Client: Which surface does the binder cover on the PpiC domain of the chaperone SurA from Idiomarina loihiensis? These are my sequences.

Target: QTEYRLAQILISADSNSSQAELEKAKERANTVLNLLDKGSDFADLAVRSSSGSAALDGGDLGWMTVNGMPTLFAEAVDGKSVGDVVGPIRSGIGFHILKVQD

Starting binder: RRRLRRALFRAFDSEDSDALFDLAREFLIEEIGVPRERVRRLSDRQLLDLASRLVFGFARADEDAESYRRLREQVRRFVAAQ

The two are predicted to dock like this:
């Protein structure tokens, strides 16, 4: 059974957010992705930018099986290698940026 | 437990924040025993935070009673901190 250790940066937004709020949230997520692409530390950005409950732990979500995680995440990390960053992924709680940690 | 997990993940995957909020409220009322009037006063931000904790709590939980007990305790602590 395939397992991933994932880290997350979450920029919160819901379906009731105004168009302006959604655009701001998406722009913030893209800014984080650009910084990651330029070599910024994922854990440091999680502490600074993430609304997720694991933000202070560098975004670490721990180990999850492919069958145990939401399908949206399973599809996003399919075929990715350690160190790969994927996103933004839109869900019912906002925009996610994921890193395959192990 | 399986039914709630499936509903949470479906709402998560489909960008259905309202369903996530309803499921989070239902969990507090039925599984934790929080009075309905207190649940009604939770803000959207508190509900998003709770929904996030539920989704990832179920993603990490094994399908056994001990894992579910730990998730319920985590949620009790979250509510107490509000």
């Amino acid at each position: 059974q395939t397992e991933y250790r994932l880290a997350q940066i979450l920029i919160s937004a819901d379906s009731n957010s105004s168009q302006a709020e959604l655009e701001k949230a998406k722009e913030r997520a893209n800014t984080v992705l650009n910084l990651l692409d330029k070599g910024s530390d994922f854990a440091d950005l999680a502490v600074r930018s993430s609304s997720g409950s694991a933000a202070l732990d560098g975004g670490d979500l721990g180990w999850m099986t492919v069958n145990g995680m939401p399908t949206l995440f399973a599809e996003a990390v399919d075929g990715k290698s350690v160190g790969d960053v994927v996103g933004p992924i839109r869900s019912g709680i906002g925009f996610h940026i994921l890193k395959v940690q192990d | 437990r399986r039914r709630l997990r499936r509903a949470l993940f479906r709402a998560f995957d489909s960008e259905d924040s309202d369903a996530l909020f309803d499921l989070a409220r239902e969990f507090l009322i039925e599984e934790i025993g929080v009075p309905r009037e207190r649940v009604r006063r939770l803000s959207d931000r508190q509900l998003l935070d709770l929904a996030s904790r539920l989704v990832f709590g179920f993603a990490r939980a094994d399908e056994d009673a001990e894992s579910y007990r730990r998730l319920r305790e985590q949620v009790r602590r979250f509510v107490a901190a509000q």

Consultant: It covers a largely hydrophobic patch around target Pro70, Leu72, Phe73 and Ile93, flanked by the Asp14 loop and by Leu61 and Met64. All structures and outcomes here are computed, so each verdict reflects a prediction rather than an assay.

Client: The starting binder is our incumbent. I'm tempted to drop the design with asparagine in place of Phe9, which packs on target Met69 and Pro70, and aspartate in place of Ser52, which grazes target Leu10 and Ile93. Would I miss a better binder?

Consultant: No, predicted binding is about the same, so the incumbent stays. Asn9 hydrogen-bonds to the target's Gly68 backbone, and Asp52 to target Gln8 and Ser53. Binder Arg5 loses its bond to Gly68, perhaps offsetting these.

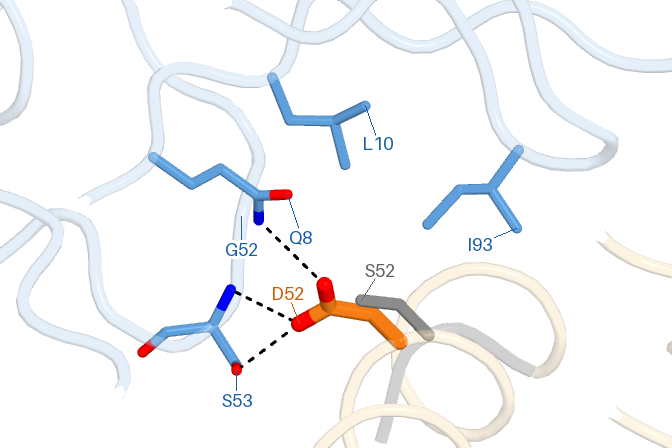
Aspartate in place of Ser52 near target Gln8 and Ser53, with the old side chain gray, the new one orange and target residues blue. Throughout, dashed lines are the polar contacts of just the one model drawn; some don't hold up in repeat predictions, and the text doesn't count them.

Client: Tell me what glycine in place of Asp13, asparagine in place of Arg53 and glutamine in place of Phe56 do to affinity. The originals touch target Leu72, Ser53, and Gln8, Leu61 and Phe73, respectively.

Consultant: They lower predicted affinity sharply, leaving no reliable placement. Losing Asp13's backbone hydrogen bond or Phe56's hydrophobic cover could each contribute.

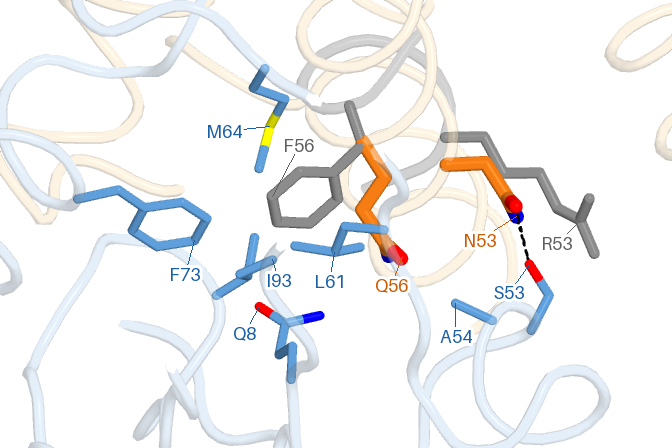
Glutamine in place of Phe56 and asparagine in place of Arg53, near target Ser53, Leu61 and Phe73.

Client: With tyrosine in place of Asp18, which brushes target Ser15, and asparagine in place of Phe21, which rests on target Asp14, is binding less or more avid?

Consultant: Less avid, the prediction says. Tyr18 bonds to the target's Ser15 backbone, but Asn21 leaves Asp14, so the lost aromatic packing may matter more.

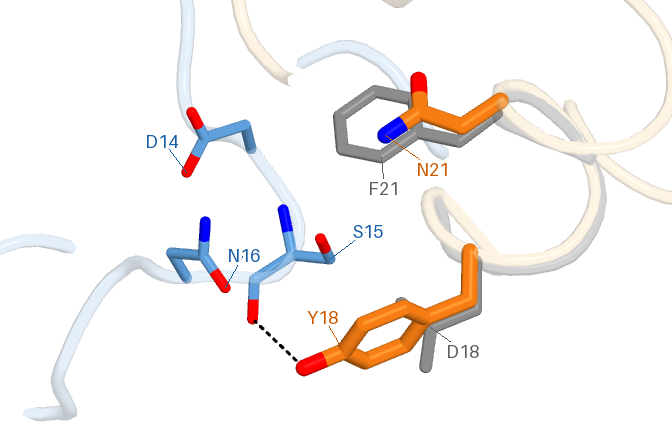
Tyrosine in place of Asp18 and asparagine in place of Phe21, near target Asp14 and Ser15.

Client: Would you expect glutamate in place of Asp13 and tyrosine in place of Leu48 to destabilise the complex? The originals contact target Leu72 and Ile93, respectively.

Consultant: Yes, severely, and no dependable arrangement emerges from the prediction. Glutamate keeps the charge but may overreach, while tyrosine may be too bulky.

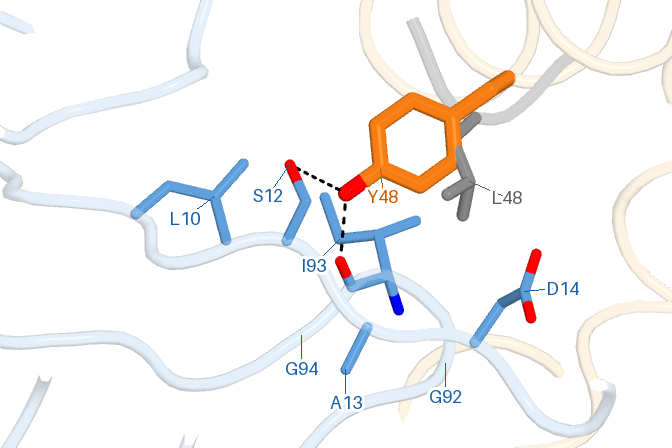
Tyrosine in place of Leu48, near target Asp14 and Ile93.

Client: How should leucine in place of Asp13, with asparagine in place of Ser17, rank? Asp13 bonds to the target backbone at Leu72, and Ser17 at Ser15 and Gly92.

Consultant: Far below the incumbent in predicted binding, with the docking uncertain. Leucine's side chain cannot hydrogen-bond, and asparagine may crowd serine's niche. Every Asp13 replacement has fared badly, though always with other substitutions.

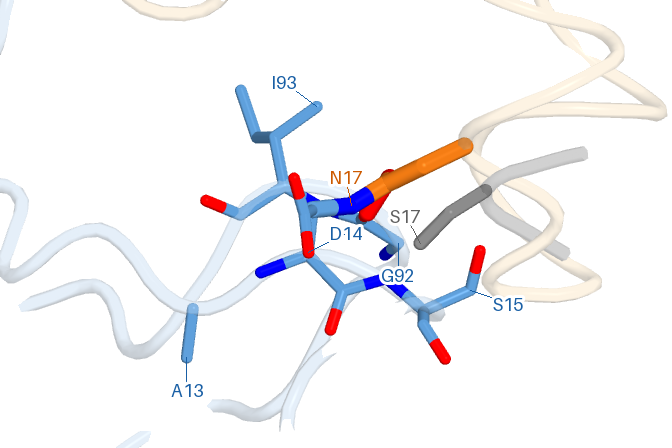
Asparagine in place of Ser17, near target Ser15 and Gly92.

Client: Do aspartate in place of Ser43, a loop residue without steady target contact, and aspartate in place of Ser52, which skims target Leu10 and Ile93, push affinity up or down?

Consultant: Neither, as modelled, so nothing carries forward. Asp43 stays uninvolved, and Asp52 bonds to target Ser53, perhaps only repaying the cost of shedding water.

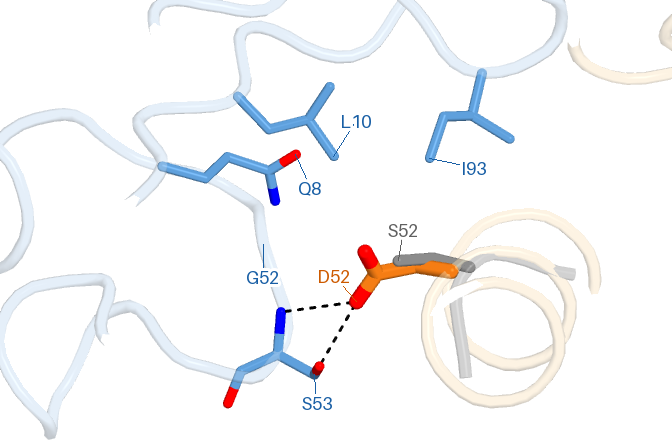
Aspartate in place of Ser52, near target Ser53 and Ile93.

Client: Could I drop asparagine in place of Phe9, glycine in place of Glu15 and valine in place of Phe56? The originals pack on target Met69 and Pro70; Arg90 and Ser91; and Gln8, Leu61 and Phe73.

Consultant: Keep that design; it is predicted to bind better, and all three substitutions enter the incumbent. Asn9 bonds to the target's Gly68 and Met69 backbone, Gly15 makes only light contact, and Val56 retains target Leu61. Binder Asp13 gains a bond to target Thr71, and binder Leu20 reaches target Ile93. Smaller side chains may let the helices settle closer, but none earns individual credit.

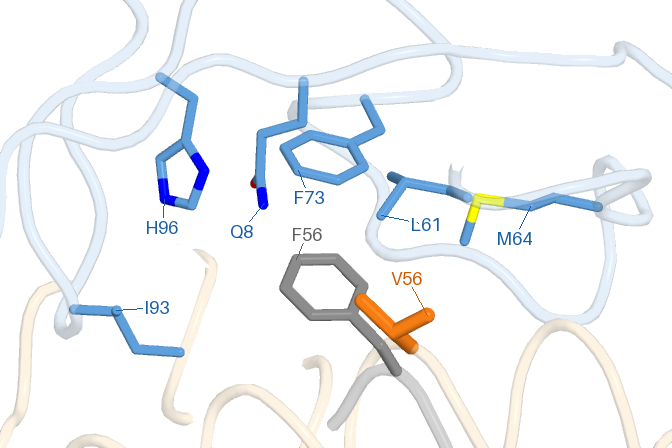
Valine in place of Phe56, near target Leu61, Met64 and Phe73.

Client: What do tyrosine in place of Phe12 and glutamate in place of Arg53 do to affinity? Phe12 nestles among target Pro70, Leu72, Phe73, Ser91, Ile93 and His96; Arg53 touches target Ser53.

Consultant: Predicted affinity plunges, and no trustworthy complex forms. That pocket may have no room for a hydroxyl, though the charge reversal could also hurt.

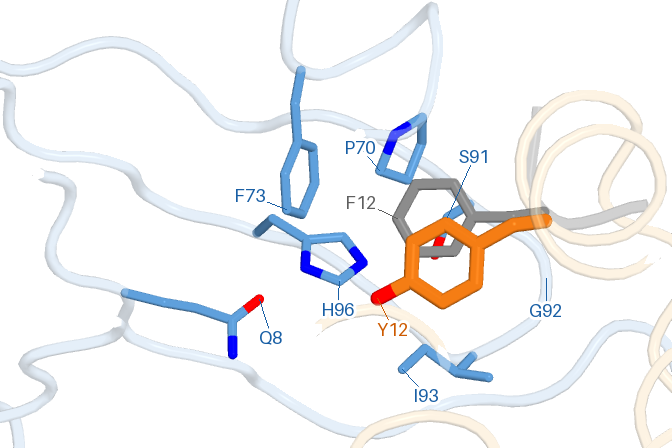
Tyrosine in place of Phe12, near target Pro70, Phe73 and His96.

Client: Is binding less or more avid with leucine in place of Phe21, phenylalanine in place of Val56 and glycine in place of Ala59? These currently touch target Asp14, Leu61, and Met64 and Met69, respectively.

Consultant: Much less avid in the prediction, with no credible pose. The starting binder accommodates Phe56, so I suspect the lost Phe21 ring or glycine loosening the helix.

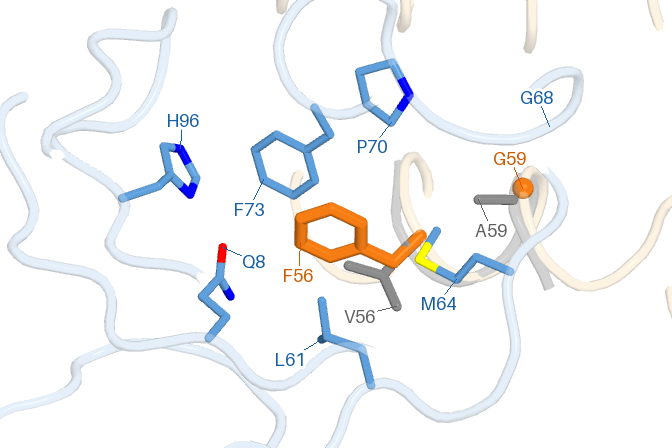
Phenylalanine in place of Val56 and glycine in place of Ala59, near target Leu61 and Met64.

Client: Would proline in place of Asp18, which grazes target Ser15, and isoleucine in place of Leu48, which packs on target Asp14 and Ile93, destabilise the complex?

Consultant: Yes, it is predicted to be less stable. Pro18 still grazes Ser15 and Ile48 adds target Ser12, but binder Leu20 loses Ile93. Either proline's rigidity or isoleucine's branching near the backbone could disturb the packing.

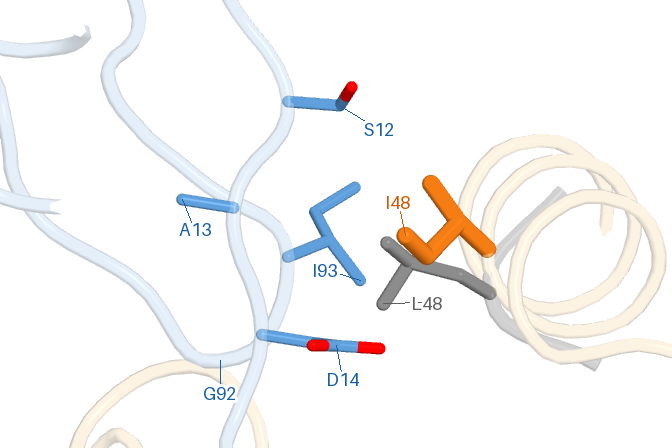
Isoleucine in place of Leu48, near target Ser12, Asp14 and Ile93.

Client: Where would you rank threonine in place of Ser17, glycine in place of Leu48 and threonine in place of Val56? Ser17 bonds to target Ser15 and Gly92, Leu48 covers target Asp14 and Ile93, and Val56 meets target Leu61.

Consultant: Far below the incumbent in modelled binding. Thr56 keeps Leu61, but Thr17 bonds only to Gly92, and Gly48 scarcely reaches Ile93. The binder shifts and its Phe12 loses a backbone bond to Gly92, suggesting that the support around the pocket gives way.

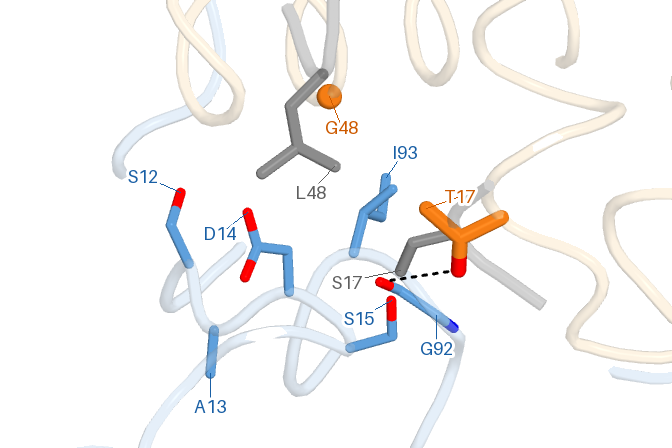
Threonine in place of Ser17 and glycine in place of Leu48, near target Ser15, Gly92 and Ile93.

Client: Does affinity go up or down with tyrosine in place of Asn9, which bonds to target Gly68 and Met69, and leucine in place of Ala51, which brushes target Ile93?

Consultant: Down, by prediction. Tyr9 packs on target Met69 and Pro70 without those bonds, and Leu51 packs on Ile93. Binder Asp13 loses target Thr71 and binder Leu20 loses Ile93, so added bulk may undo the closer seating.

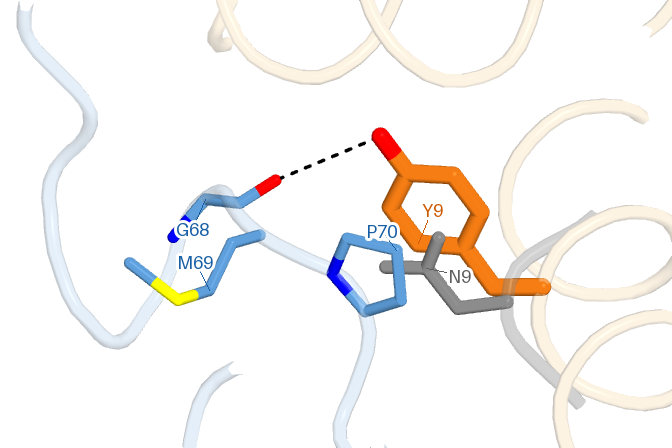
Tyrosine in place of Asn9, near target Gly68, Met69 and Pro70.

Client: Would I miss anything by dropping tyrosine in place of Phe12, threonine in place of Val55 and phenylalanine in place of Arg60? Phe12 fills the pocket, Val55 touches target Pro70, and Arg60 bonds to the target's Leu61 backbone.

Consultant: No, drop it; predicted binding collapses, leaving the pose undetermined. Tyr12 is again suspect, although threonine adds polarity and phenylalanine cannot make arginine's bond.

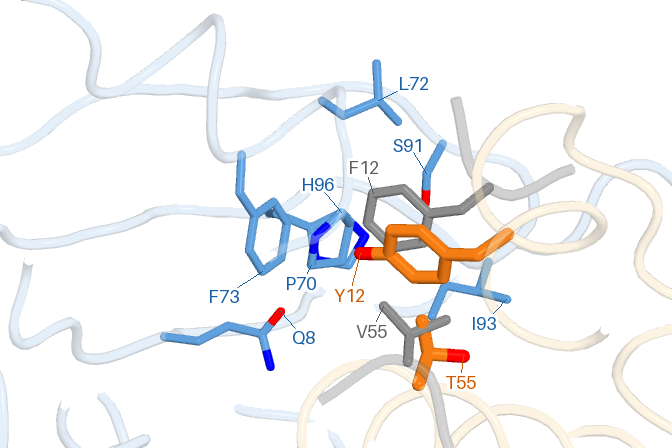
Tyrosine in place of Phe12 and threonine in place of Val55, near target Pro70, Phe73 and Ile93.

Client: Tell me what serine in place of Asp44 and serine in place of Asp64 do to affinity. Asp44 lies near target Asp14; Asp64 has no steady target contact.

Consultant: They raise predicted affinity, and both join the incumbent. Ser44 just touches Asp14, and Ser64 remains off the interface. Binder Gly15 gains a bond to target Ser15, while binder Leu48 and Val56 add target Ala13 and Met64, respectively. Relief of like-charge repulsion is the likely reason, though neither serine appears alone.

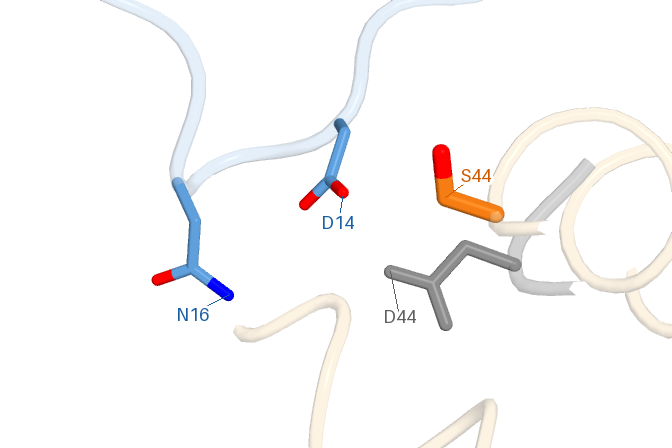
Serine in place of Asp44, near target Asp14 and Asn16.

Client: Is binding less or more avid with alanine in place of Val39, isoleucine in place of Leu48 and phenylalanine in place of Tyr68? Only Leu48 steadily touches the target, at Ala13, Asp14 and Ile93.

Consultant: Less avid, as computed. Ile48 trades Ala13 and Asp14 for target Ser12, and the backbones of binder Gly15 and Ser17 lose bonds to target Ser15. Isoleucine's shape may unsettle this loop.

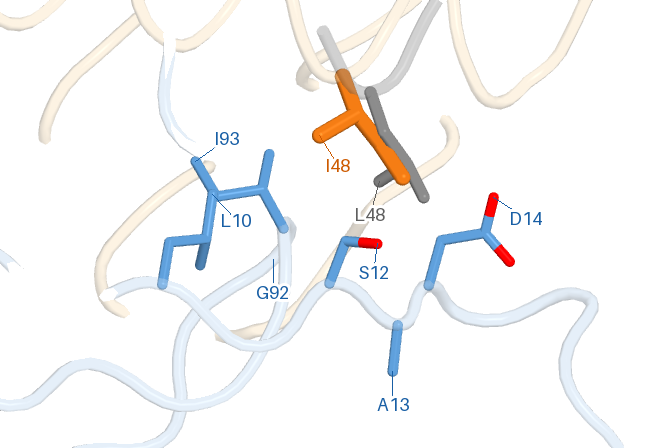
Isoleucine in place of Leu48, near target Ser12, Ala13 and Asp14.

Client: Would that same isoleucine in place of Leu48 destabilise the complex alongside glycine in place of Asp62, which lacks steady target contact?

Consultant: Yes, predicted stability falls. Gly62 stays uninvolved, Ile48 shifts as before, and the same bonds to target Ser15 disappear. Recurrence with different partners implicates isoleucine.

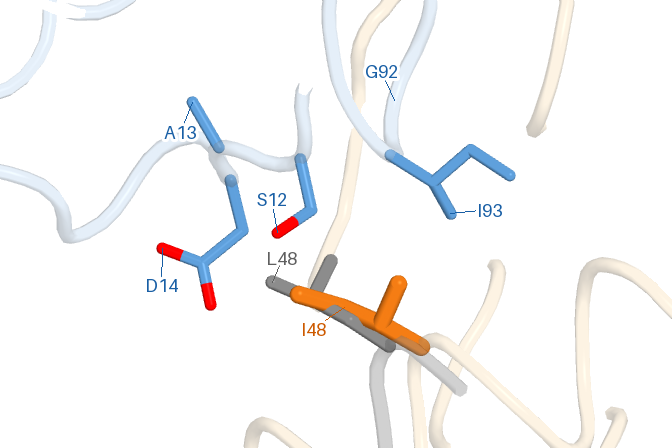
Isoleucine in place of Leu48, near target Ser12 and Ile93.

Client: How does aspartate in place of each of Ser52, Glu63 and Ala65 rank? Only Ser52 has steady contact, with target Ile93.

Consultant: Level with the incumbent in predicted binding, so none is adopted. Asp63 and Asp65 stay off the interface. Asp52 bonds to target Gln8 and Ser53, but binder Gly15 and Leu20 lose target Ser15 and Ile93, respectively, possibly cancelling the gain.

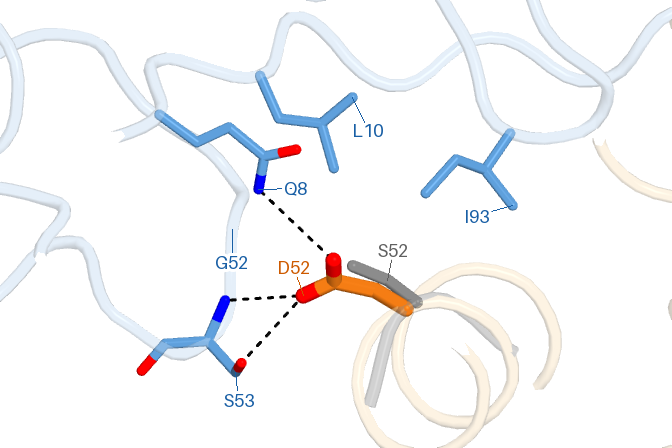
Aspartate in place of Ser52, near target Gln8, Leu10 and Ser53.

Client: Which design comes out best?

Consultant: The incumbent carrying Asn9, Gly15, Ser44, Val56 and Ser64. Its interface is confidently modelled, and its predicted binding is far better than the starting binder's.

Final binder: RRRLRRALNRAFDSGDSDALFDLAREFLIEEIGVPRERVRRLSSRQLLDLASRLVVGFARADESAESYRRLREQVRRFVAAQ

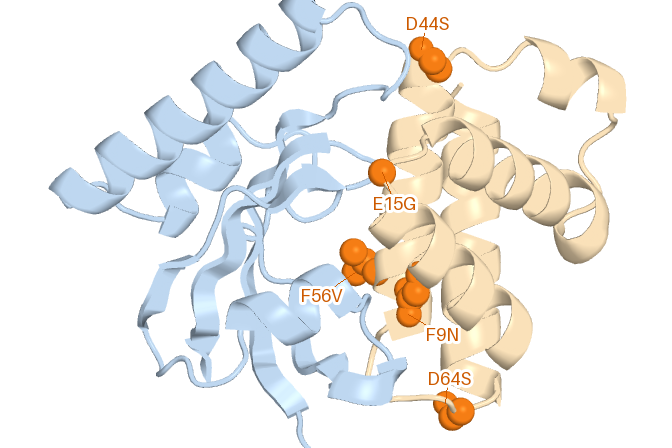
The whole final complex, with the target pale blue, the binder pale orange and side chains differing from the start as orange spheres.

Client: So what does this target want from a binder?

Consultant: Allowing that the substitutions come in groups, the predictions favor binder Phe12 in the hydrophobic pocket, with short polar Asn9 and Asp13 bonding along the target's Gly68 to Leu72 stretch. Around the target's Asp14 loop, they favor small Gly15 and Ser17, aromatic Phe21, leucine at 48 and neutral Ser44. Compact Val56 and Ala59 suit the surface around target Leu61 and Met64.

They disfavor designs with tyrosine at binder position 12, a replacement for Asp13 or Leu48, or an acid at 44 facing target Asp14. Extra hydrogen bonds from aspartate at binder position 52 bring no predicted gain.